Mutating a minibinder against ester cyclase

The target is ester cyclase: MENQKSKEELNKEVVVRWFTHFWGETVDLSIVDEIAAPDMLLKYSLHEPRNGREDIKAFMTDFRAAFPDLNFWGTADLIAEGDYVVGQWEGGGTHTGIAFGDFLAGSLPEATGRKMHFTGTTVLKVVDGKIVEEIGLDDGVTALTQLGLMKTV

The starting minibinder is: MSNEELELMIEEFEEFLDEKEKELNELKKQPKNSPETKDLIKGMLKMIKNLRIEAKSYKKSAKNATPDEIAKRIKRLKRYMERLQKFVEKLKAQ

This is the structural model for those sequences.
């Protein structure tokens, strides 16, 4: 009993490692080879969907080339049931790097100096210790407004 | 594109990053840097750190890459070199 973790507990551990090494302050993209499924879907409302390990690594490299201080962290305990893990998070970064064209709403020229800080909720599906889906709904209105790519009327 | 071409590109990319890090560290020493310029240099140095991580990942997985993956990696590394070179030149011209 005390030496055996539930599927949900194991899945939360996978997700904690993923958030730490992919989305966190100290990125290590080898985590993608270790725990992303070969066909993993990564989908956030701000960006085009990504499929597969190579596309996912490229997405994060592009993001961090524009926002070198990019960092996201959890704001509540993970919720898990069956194959699904849900996380609430916040974070962002400062646009001090290269030009960035990966937002669906528009692009940033080089080093605008603009800062974004926003929140979101993400659902991850974990199968046999591998993440097969990461689908998040981010507060894009806040992020894009802060970056000057959207304004209130 | 071949694994040998990718391995050579990764070596070139790593040498390029070493060169740009050196240039940025020299620019960092200039006493006339505005606070904005200091922040830009700091950001670019952190970006170089992140790009080394990607190069290491490509090196680690190079033997298993398909021809399409190899071509995409080479193109991406070239794009980063072009963008970083342009950005550093812009800082030098200030």
């Amino acid at each position: 009993m005390e030496n055996q973790k539930s599927k949900e507990e194991l899945n939360k551990e996978v997700v904690v490692r993923w958030f730490t090494h992919f989305w966190g302050e100290t990125v290590d993209l080898s985590i993608v080879d270790e725990i992303a499924a070969p066909d993993m879907l990564l989908k956030y409302s701000l960006h085009e969907p990504r499929n597969g390990r190579e596309d996912i690594k490229a997405f994060m490299t592009d993001f961090r080339a524009a926002f070198p201080d990019l960092n996201f962290w959890g704001t509540a305990d993970l919720i898990a049931e069956g194959d699904y893990v849900v996380g609430q998070w916040e974070g962002g970064g400062t646009h001090t790097g290269i030009a960035f064209g990966d937002f669906l709403a528009g692009s940033l020229p080089e080093a605008t100096g603009r800062k974004m800080h926003f929140t979101g909720t993400t659902v991850l599906k974990v199968v046999d210790g591998k993440i097969v889906e990461e689908i998040g709904l981010d507060d894009g209105v806040t992020a894009l407004t802060q970056l000057g790519l959207m304004k209130t009327v | 594109m071949s694994n040998e071409e990718l391995e050579l590109m990764i070596e070139e990319f790593e040498e390029f990053l070493d060169e740009k890090e050196k240039e940025l560290n020299e620019l960092k020493k200039q006493p006339k840097n505005s606070p904005e310029t200091k922040d830009l240099i700091k950001g670019m140095l952190k970006m170089i750190k992140n790009l080394r991580i990607e190069a290491k990942s490509y090196k680690k997985s190079a033997k298993n890459a398909t021809p399409d993956e190899i071509a995409k990696r080479i193109k991406r590394l070239k794009r980063y070199m072009e963008r970083l070179q342009k950005f550093v030149e812009k800082l030098k011209a200030q």

All structures and binding effects here come from computer predictions of the complex, not from measurements.

The binder bearing glutamine in place of Glu54 is predicted to stick to the target worse than its parent, the starting design. Binder Glu54 rests against target Thr61 and hydrogen-bonds to it. Glutamine is similar in size, so the charge may matter, but the mutant cannot be placed reliably enough to tell.

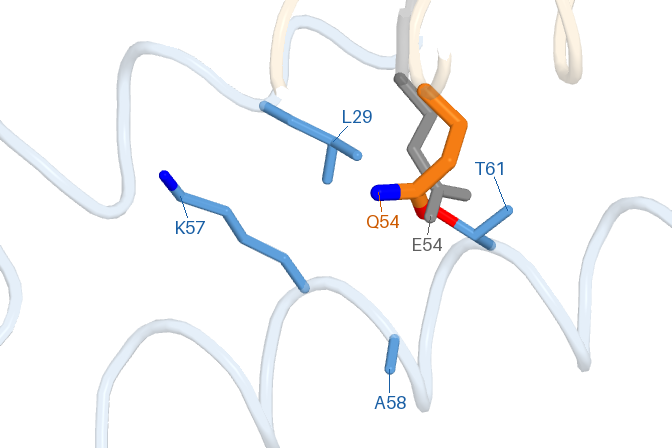
Glutamine in place of binder Glu54 near target Lys57 and Thr61, with the old side chain gray, the new one orange and target residues blue. Only one of the repeated predictions is pictured each time, with dashes for its possible hydrogen bonds; the text counts only contacts that most of the models share.

When glutamines are introduced in place of Met47 and Arg83, the modelled complex is weaker. Met47 lies against target Ala65, Pro68 and Ile98, and Arg83 also leans on Ile98. Polar amides may suit this greasy patch poorly, though the mutant's position is uncertain and neither mutation can be singled out.

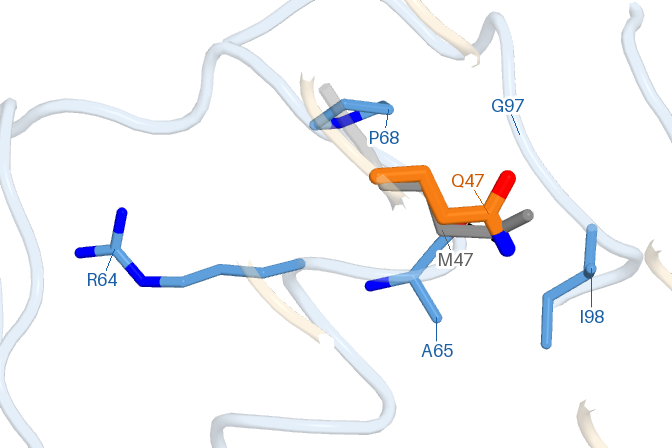
Glutamine in place of binder Met47, with target Ala65, Pro68 and Ile98.

So here's the deal with asparagine in place of Lys60: predicted binding is about the same. Neither side chain keeps a lasting contact with the target, which probably explains the indifference. The parent stays.

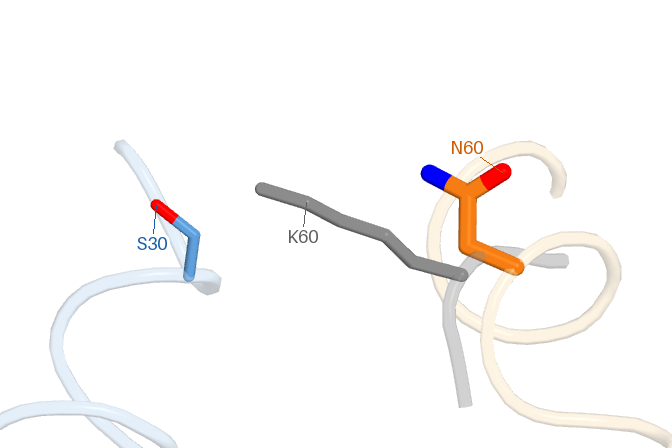
Asparagine in place of binder Lys60, with target Ser30.

Carrying glutamate in place of Tyr80, the binder forms a weaker predicted interaction than the parent. The tyrosine nestles against target Thr61 and Ile98 and hydrogen-bonds to both the side chain and backbone of Asp62. Glutamate would remove the ring and bring negative charge near that aspartate, a plausible explanation, although the mutant has no dependable placement.

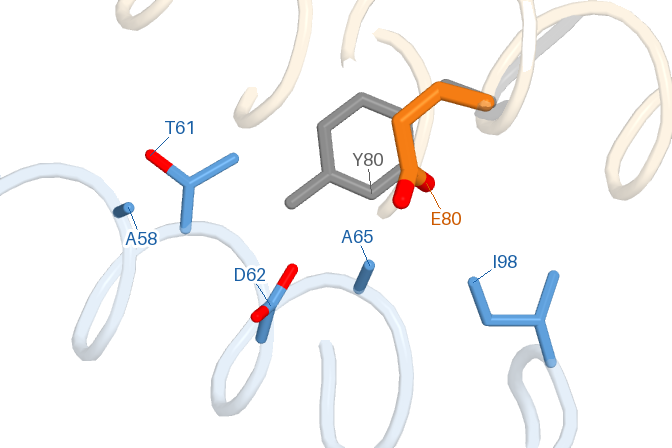
Glutamate in place of binder Tyr80, overlaid on the earlier design's pose, with target Thr61, Asp62 and Ile98.

The design with isoleucine in place of Leu40 and lysine in place of Ile53 should bind more tightly than the parent. Position 40 only grazes target Thr96 and Ala111 either way. Ile53 sits against target Val27 and Leu29, whereas lysine just brushes Val27. Elsewhere, binder Lys90 settles against target Glu110. These contacts do not clearly explain the gain, but this becomes the parent.

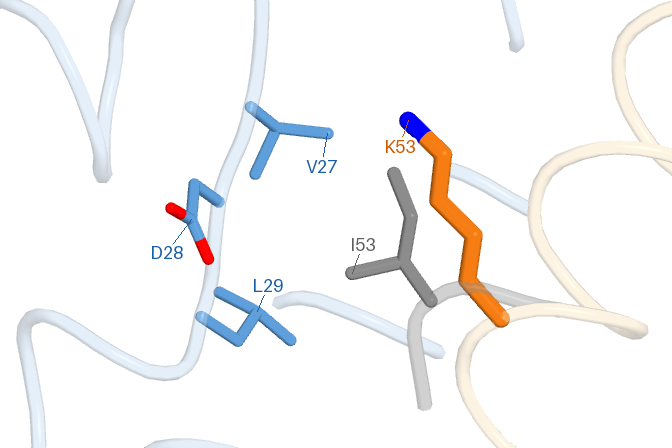
Lysine in place of binder Ile53, with target Val27, Asp28 and Leu29.

The binder bearing alanine in place of Met47 is expected to stick better than the parent. Alanine keeps the contact with target Ala65 and gives up Pro68 and Ile98, while binder Met44 now reaches Ile98 and Ile40 meets Thr96. A small side chain may let the helix seat more comfortably. Ala47 is carried forward.

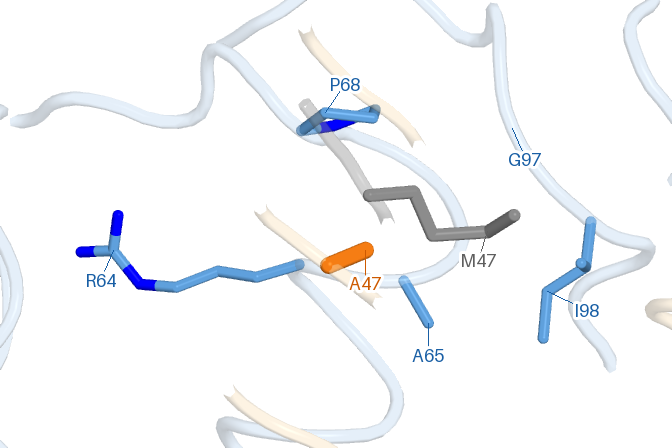
Alanine in place of binder Met47, with target Ala65, Pro68 and Ile98.

When threonine is introduced in place of Asn50, the predicted complex is tighter. Asparagine only skims target Val27 and Thr61, but threonine sits firmly against Thr61. Binder Lys46 also gains contact with target Pro68, and Leu51 with Ala65, though some other contacts fade. Threonine's compact, partly nonpolar shape probably fits this surface better, and it stays.

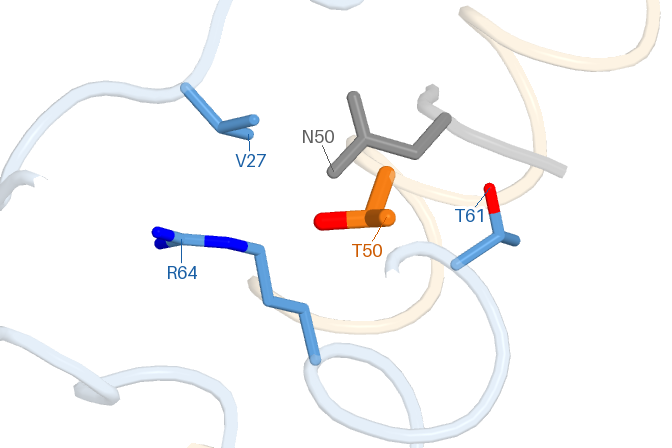
Threonine in place of binder Asn50, with target Val27, Thr61 and Arg64.

Here's the deal with lysine in place of Tyr58: it binds worse in the model. The tyrosine hardly reaches target Glu54, while the lysine puts its positive charge near target Lys57, suggesting repulsion. Binder Thr50 also slips off target Thr61. Tyr58 is retained.

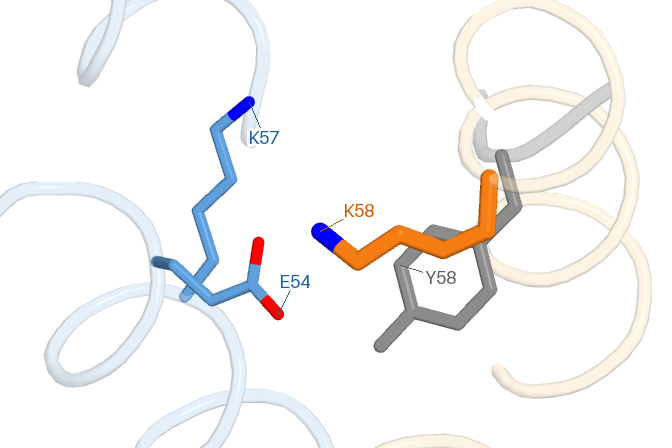
Lysine in place of binder Tyr58, with target Glu54 and Lys57.

Carrying glutamine in place of Glu69 and lysine in place of Arg79, the binder forms a stronger computed interaction than the parent. Binder Glu69 sits close to the likewise negative target Glu54, which neutral glutamine merely brushes. Lys79 preserves the arginine's salt bridge to target Asp62. Relief of repulsion is a reasonable guess, though neither mutation is tested alone. Both are kept.

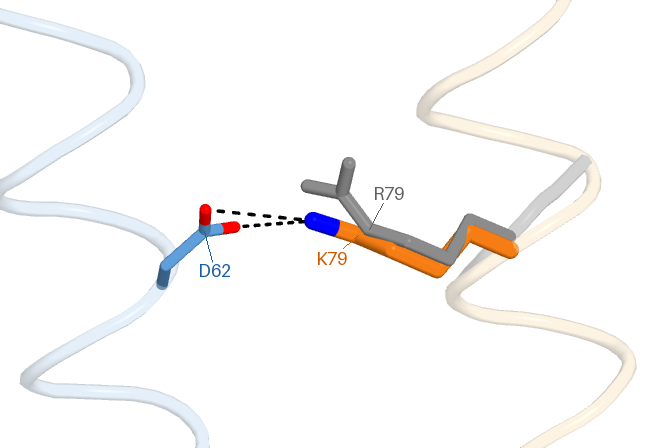
Lysine in place of binder Arg79, with target Asp62.

The design with tryptophan in place of Lys46 and methionine in place of Leu84 should bind far less tightly than the parent. Lysine lies along target Pro68, which the bulky tryptophan scarcely meets. Methionine makes fuller contact with target Ile98 than leucine does, but binder Met44 loses a backbone hydrogen bond to target Thr96. Either mutation could be disturbing the fit.

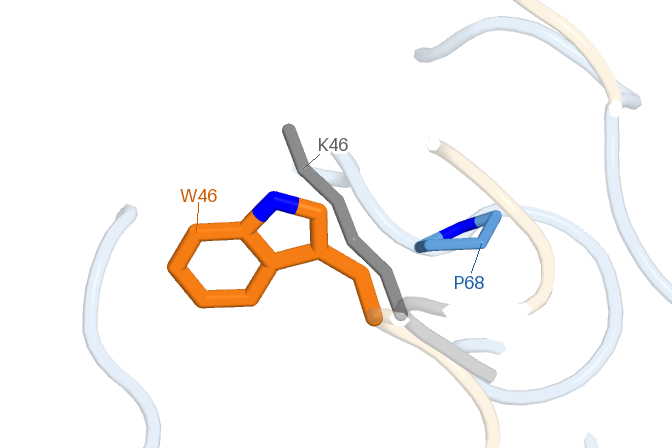
Tryptophan in place of binder Lys46, with target Pro68.

The binder bearing lysine in place of Ile40 and valine in place of Phe87 is predicted to stick better than the parent. Ile40 touches target Ala111, while lysine lies against both Thr96 and Ala111 and hydrogen-bonds to the Ala111 backbone. Valine keeps the phenylalanine's contact with target Glu110 and trades Ala111 for Ile98. Binder Lys90 also gains a hydrogen bond to the Ala111 backbone. The pair may let lysines reach this loop's exposed carbonyls, and it becomes the parent.

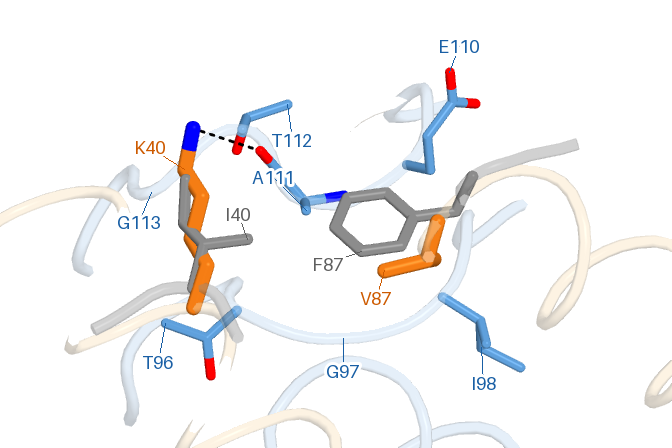
Lysine in place of binder Ile40 and valine in place of Phe87, with target Thr96, Ile98, Glu110 and Ala111.

When histidine in place of Leu51 and arginine in place of Lys86 are introduced, the modelled complex is much weaker. Leucine covers target Ala65, whereas histidine leans on Thr61 instead. Arginine touches target Glu110 just as lysine does, and binder Lys40 lets go of Ala111. Losing the nonpolar contact at Ala65 may contribute, but the mutations' effects cannot be separated.

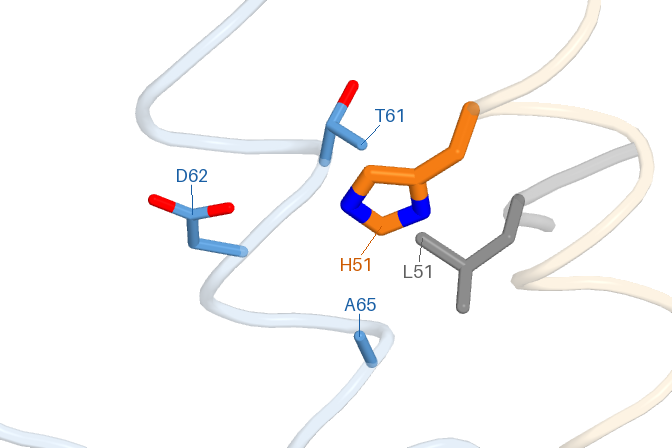
Histidine in place of binder Leu51, with target Thr61, Asp62 and Ala65.

With glutamate in place of Leu84 and isoleucine in place of Val87, here's the deal: predicted binding is far worse. Glutamate presses a charged side chain against target Ile98, which leucine only grazes, and position 87 shifts from Ile98 to Gly97. Binder Lys90 gains a salt bridge to target Glu110 but loses its hydrogen bonds to the Glu110 and Ala111 backbone. Misplaced charge, extra bulk or both could be responsible.

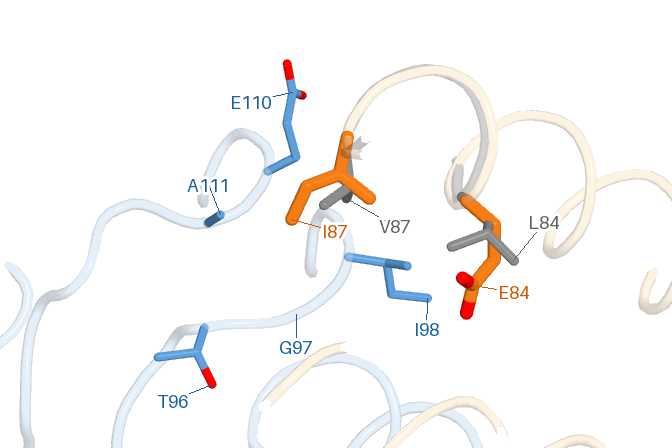
Glutamate in place of binder Leu84 and isoleucine in place of Val87, with target Gly97, Ile98 and Glu110.

Carrying tyrosine in place of Arg73 and glutamate in place of Lys90, the binder forms a weaker predicted interaction than the parent. Tyrosine reduces the salt bridge with target Glu54 to a hydrogen bond. Glutamate cannot donate the lysine's hydrogen bonds to the target backbone, and it puts negative charge beside Glu110. Both mutations remove a positive charge facing an acid, so either may hurt.

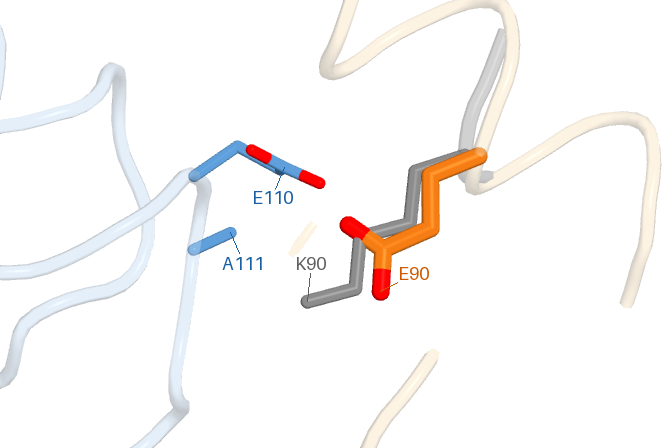
Glutamate in place of binder Lys90, with target Glu110 and Ala111.

The design with arginine in place of Lys46 and glutamate in place of Tyr58 should bind about as well as the parent. Arginine keeps the contact with target Pro68 and adds hydrogen bonds to the backbone of Glu25 and Pro68. Glutamate drops the tyrosine's faint touch on target Glu54, and binder Thr50 leaves Thr61. Gains and losses may cancel, and the parent is unchanged.

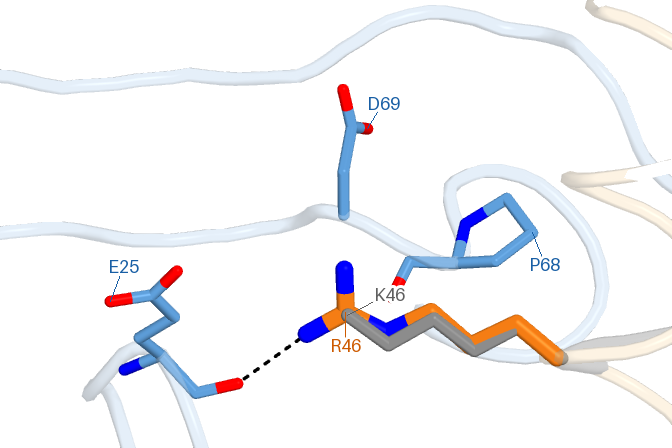
Arginine in place of binder Lys46, with target Glu25, Pro68 and Asp69.

The binder bearing leucine in place of Ala47 is expected to stick far worse than the parent. Alanine now touches target Ala65 and Pro68, but leucine keeps only Ala65. Binder Met44, Thr50 and Leu51 also lose their contacts with Ile98, Thr61 and Ala65, respectively. The larger side chain seems to prop the helix away, consistent with alanine outdoing methionine here.

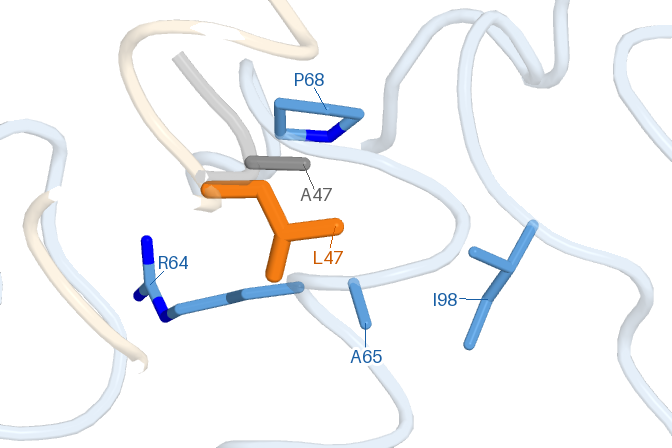
Leucine in place of binder Ala47, with target Ala65, Pro68 and Ile98.

When leucine in place of Ala47 is introduced together with isoleucine in place of Leu51, the predicted complex is much weaker than the parent's. Leu47 meets target Ala65 and Ile98 but misses Pro68, while Ile51 leaves Ala65 and just skims Thr61. Binder Lys40 and Lys46 lose Ala111 and Pro68, respectively. Leu47 already causes a large drop alone, and isoleucine does not rescue it.

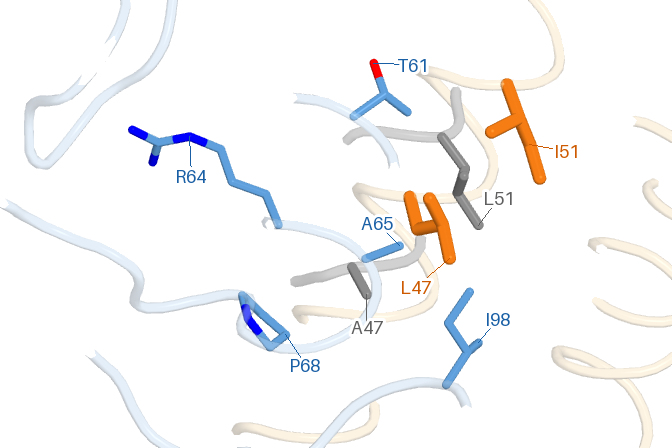
Leucine in place of binder Ala47 and isoleucine in place of Leu51, with target Thr61, Ala65 and Ile98.

The best design overall carries Lys40, Ala47, Thr50, Lys53, Gln69, Lys79 and Val87. It is predicted to bind far better than the start, with a confidently modelled interface: MSNEELELMIEEFEEFLDEKEKELNELKKQPKNSPETKDKIKGMLKAIKTLRKEAKSYKKSAKNATPDQIAKRIKRLKKYMERLQKVVEKLKAQ

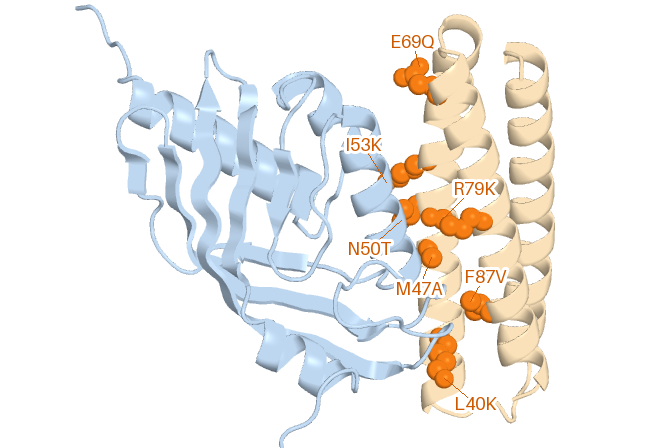
The final complex, with the target pale blue, the binder pale orange and side chains that differ from the start as orange spheres.

The predictions favor a close fit of the binder's second helix against target Thr61, Ala65 and Pro68. The clearest preferences, each tested alone, are a small alanine at binder position 47 and threonine at 50. Around them, Glu54 meets target Thr61, Leu51 covers Ala65 and Lys46 lies along Pro68. Binder Met44, Arg83 and Val87 gather around target Ile98, and Tyr80 spans Ile98, Thr61 and Asp62.

They also favor positive side chains facing the target's acids and exposed backbone: binder Arg73 at target Glu54, Lys79 at Asp62, and Lys40, Lys86 and Lys90 around Glu110 and Ala111, although this evidence comes from paired mutations. The single changes to avoid are bulk at binder position 47, glutamine at 54, lysine at 58 and glutamate at 80. Tryptophan at 46, replacements for Leu51 or Leu84, and acids at 69 or 90 also look risky, but are only assessed alongside other mutations.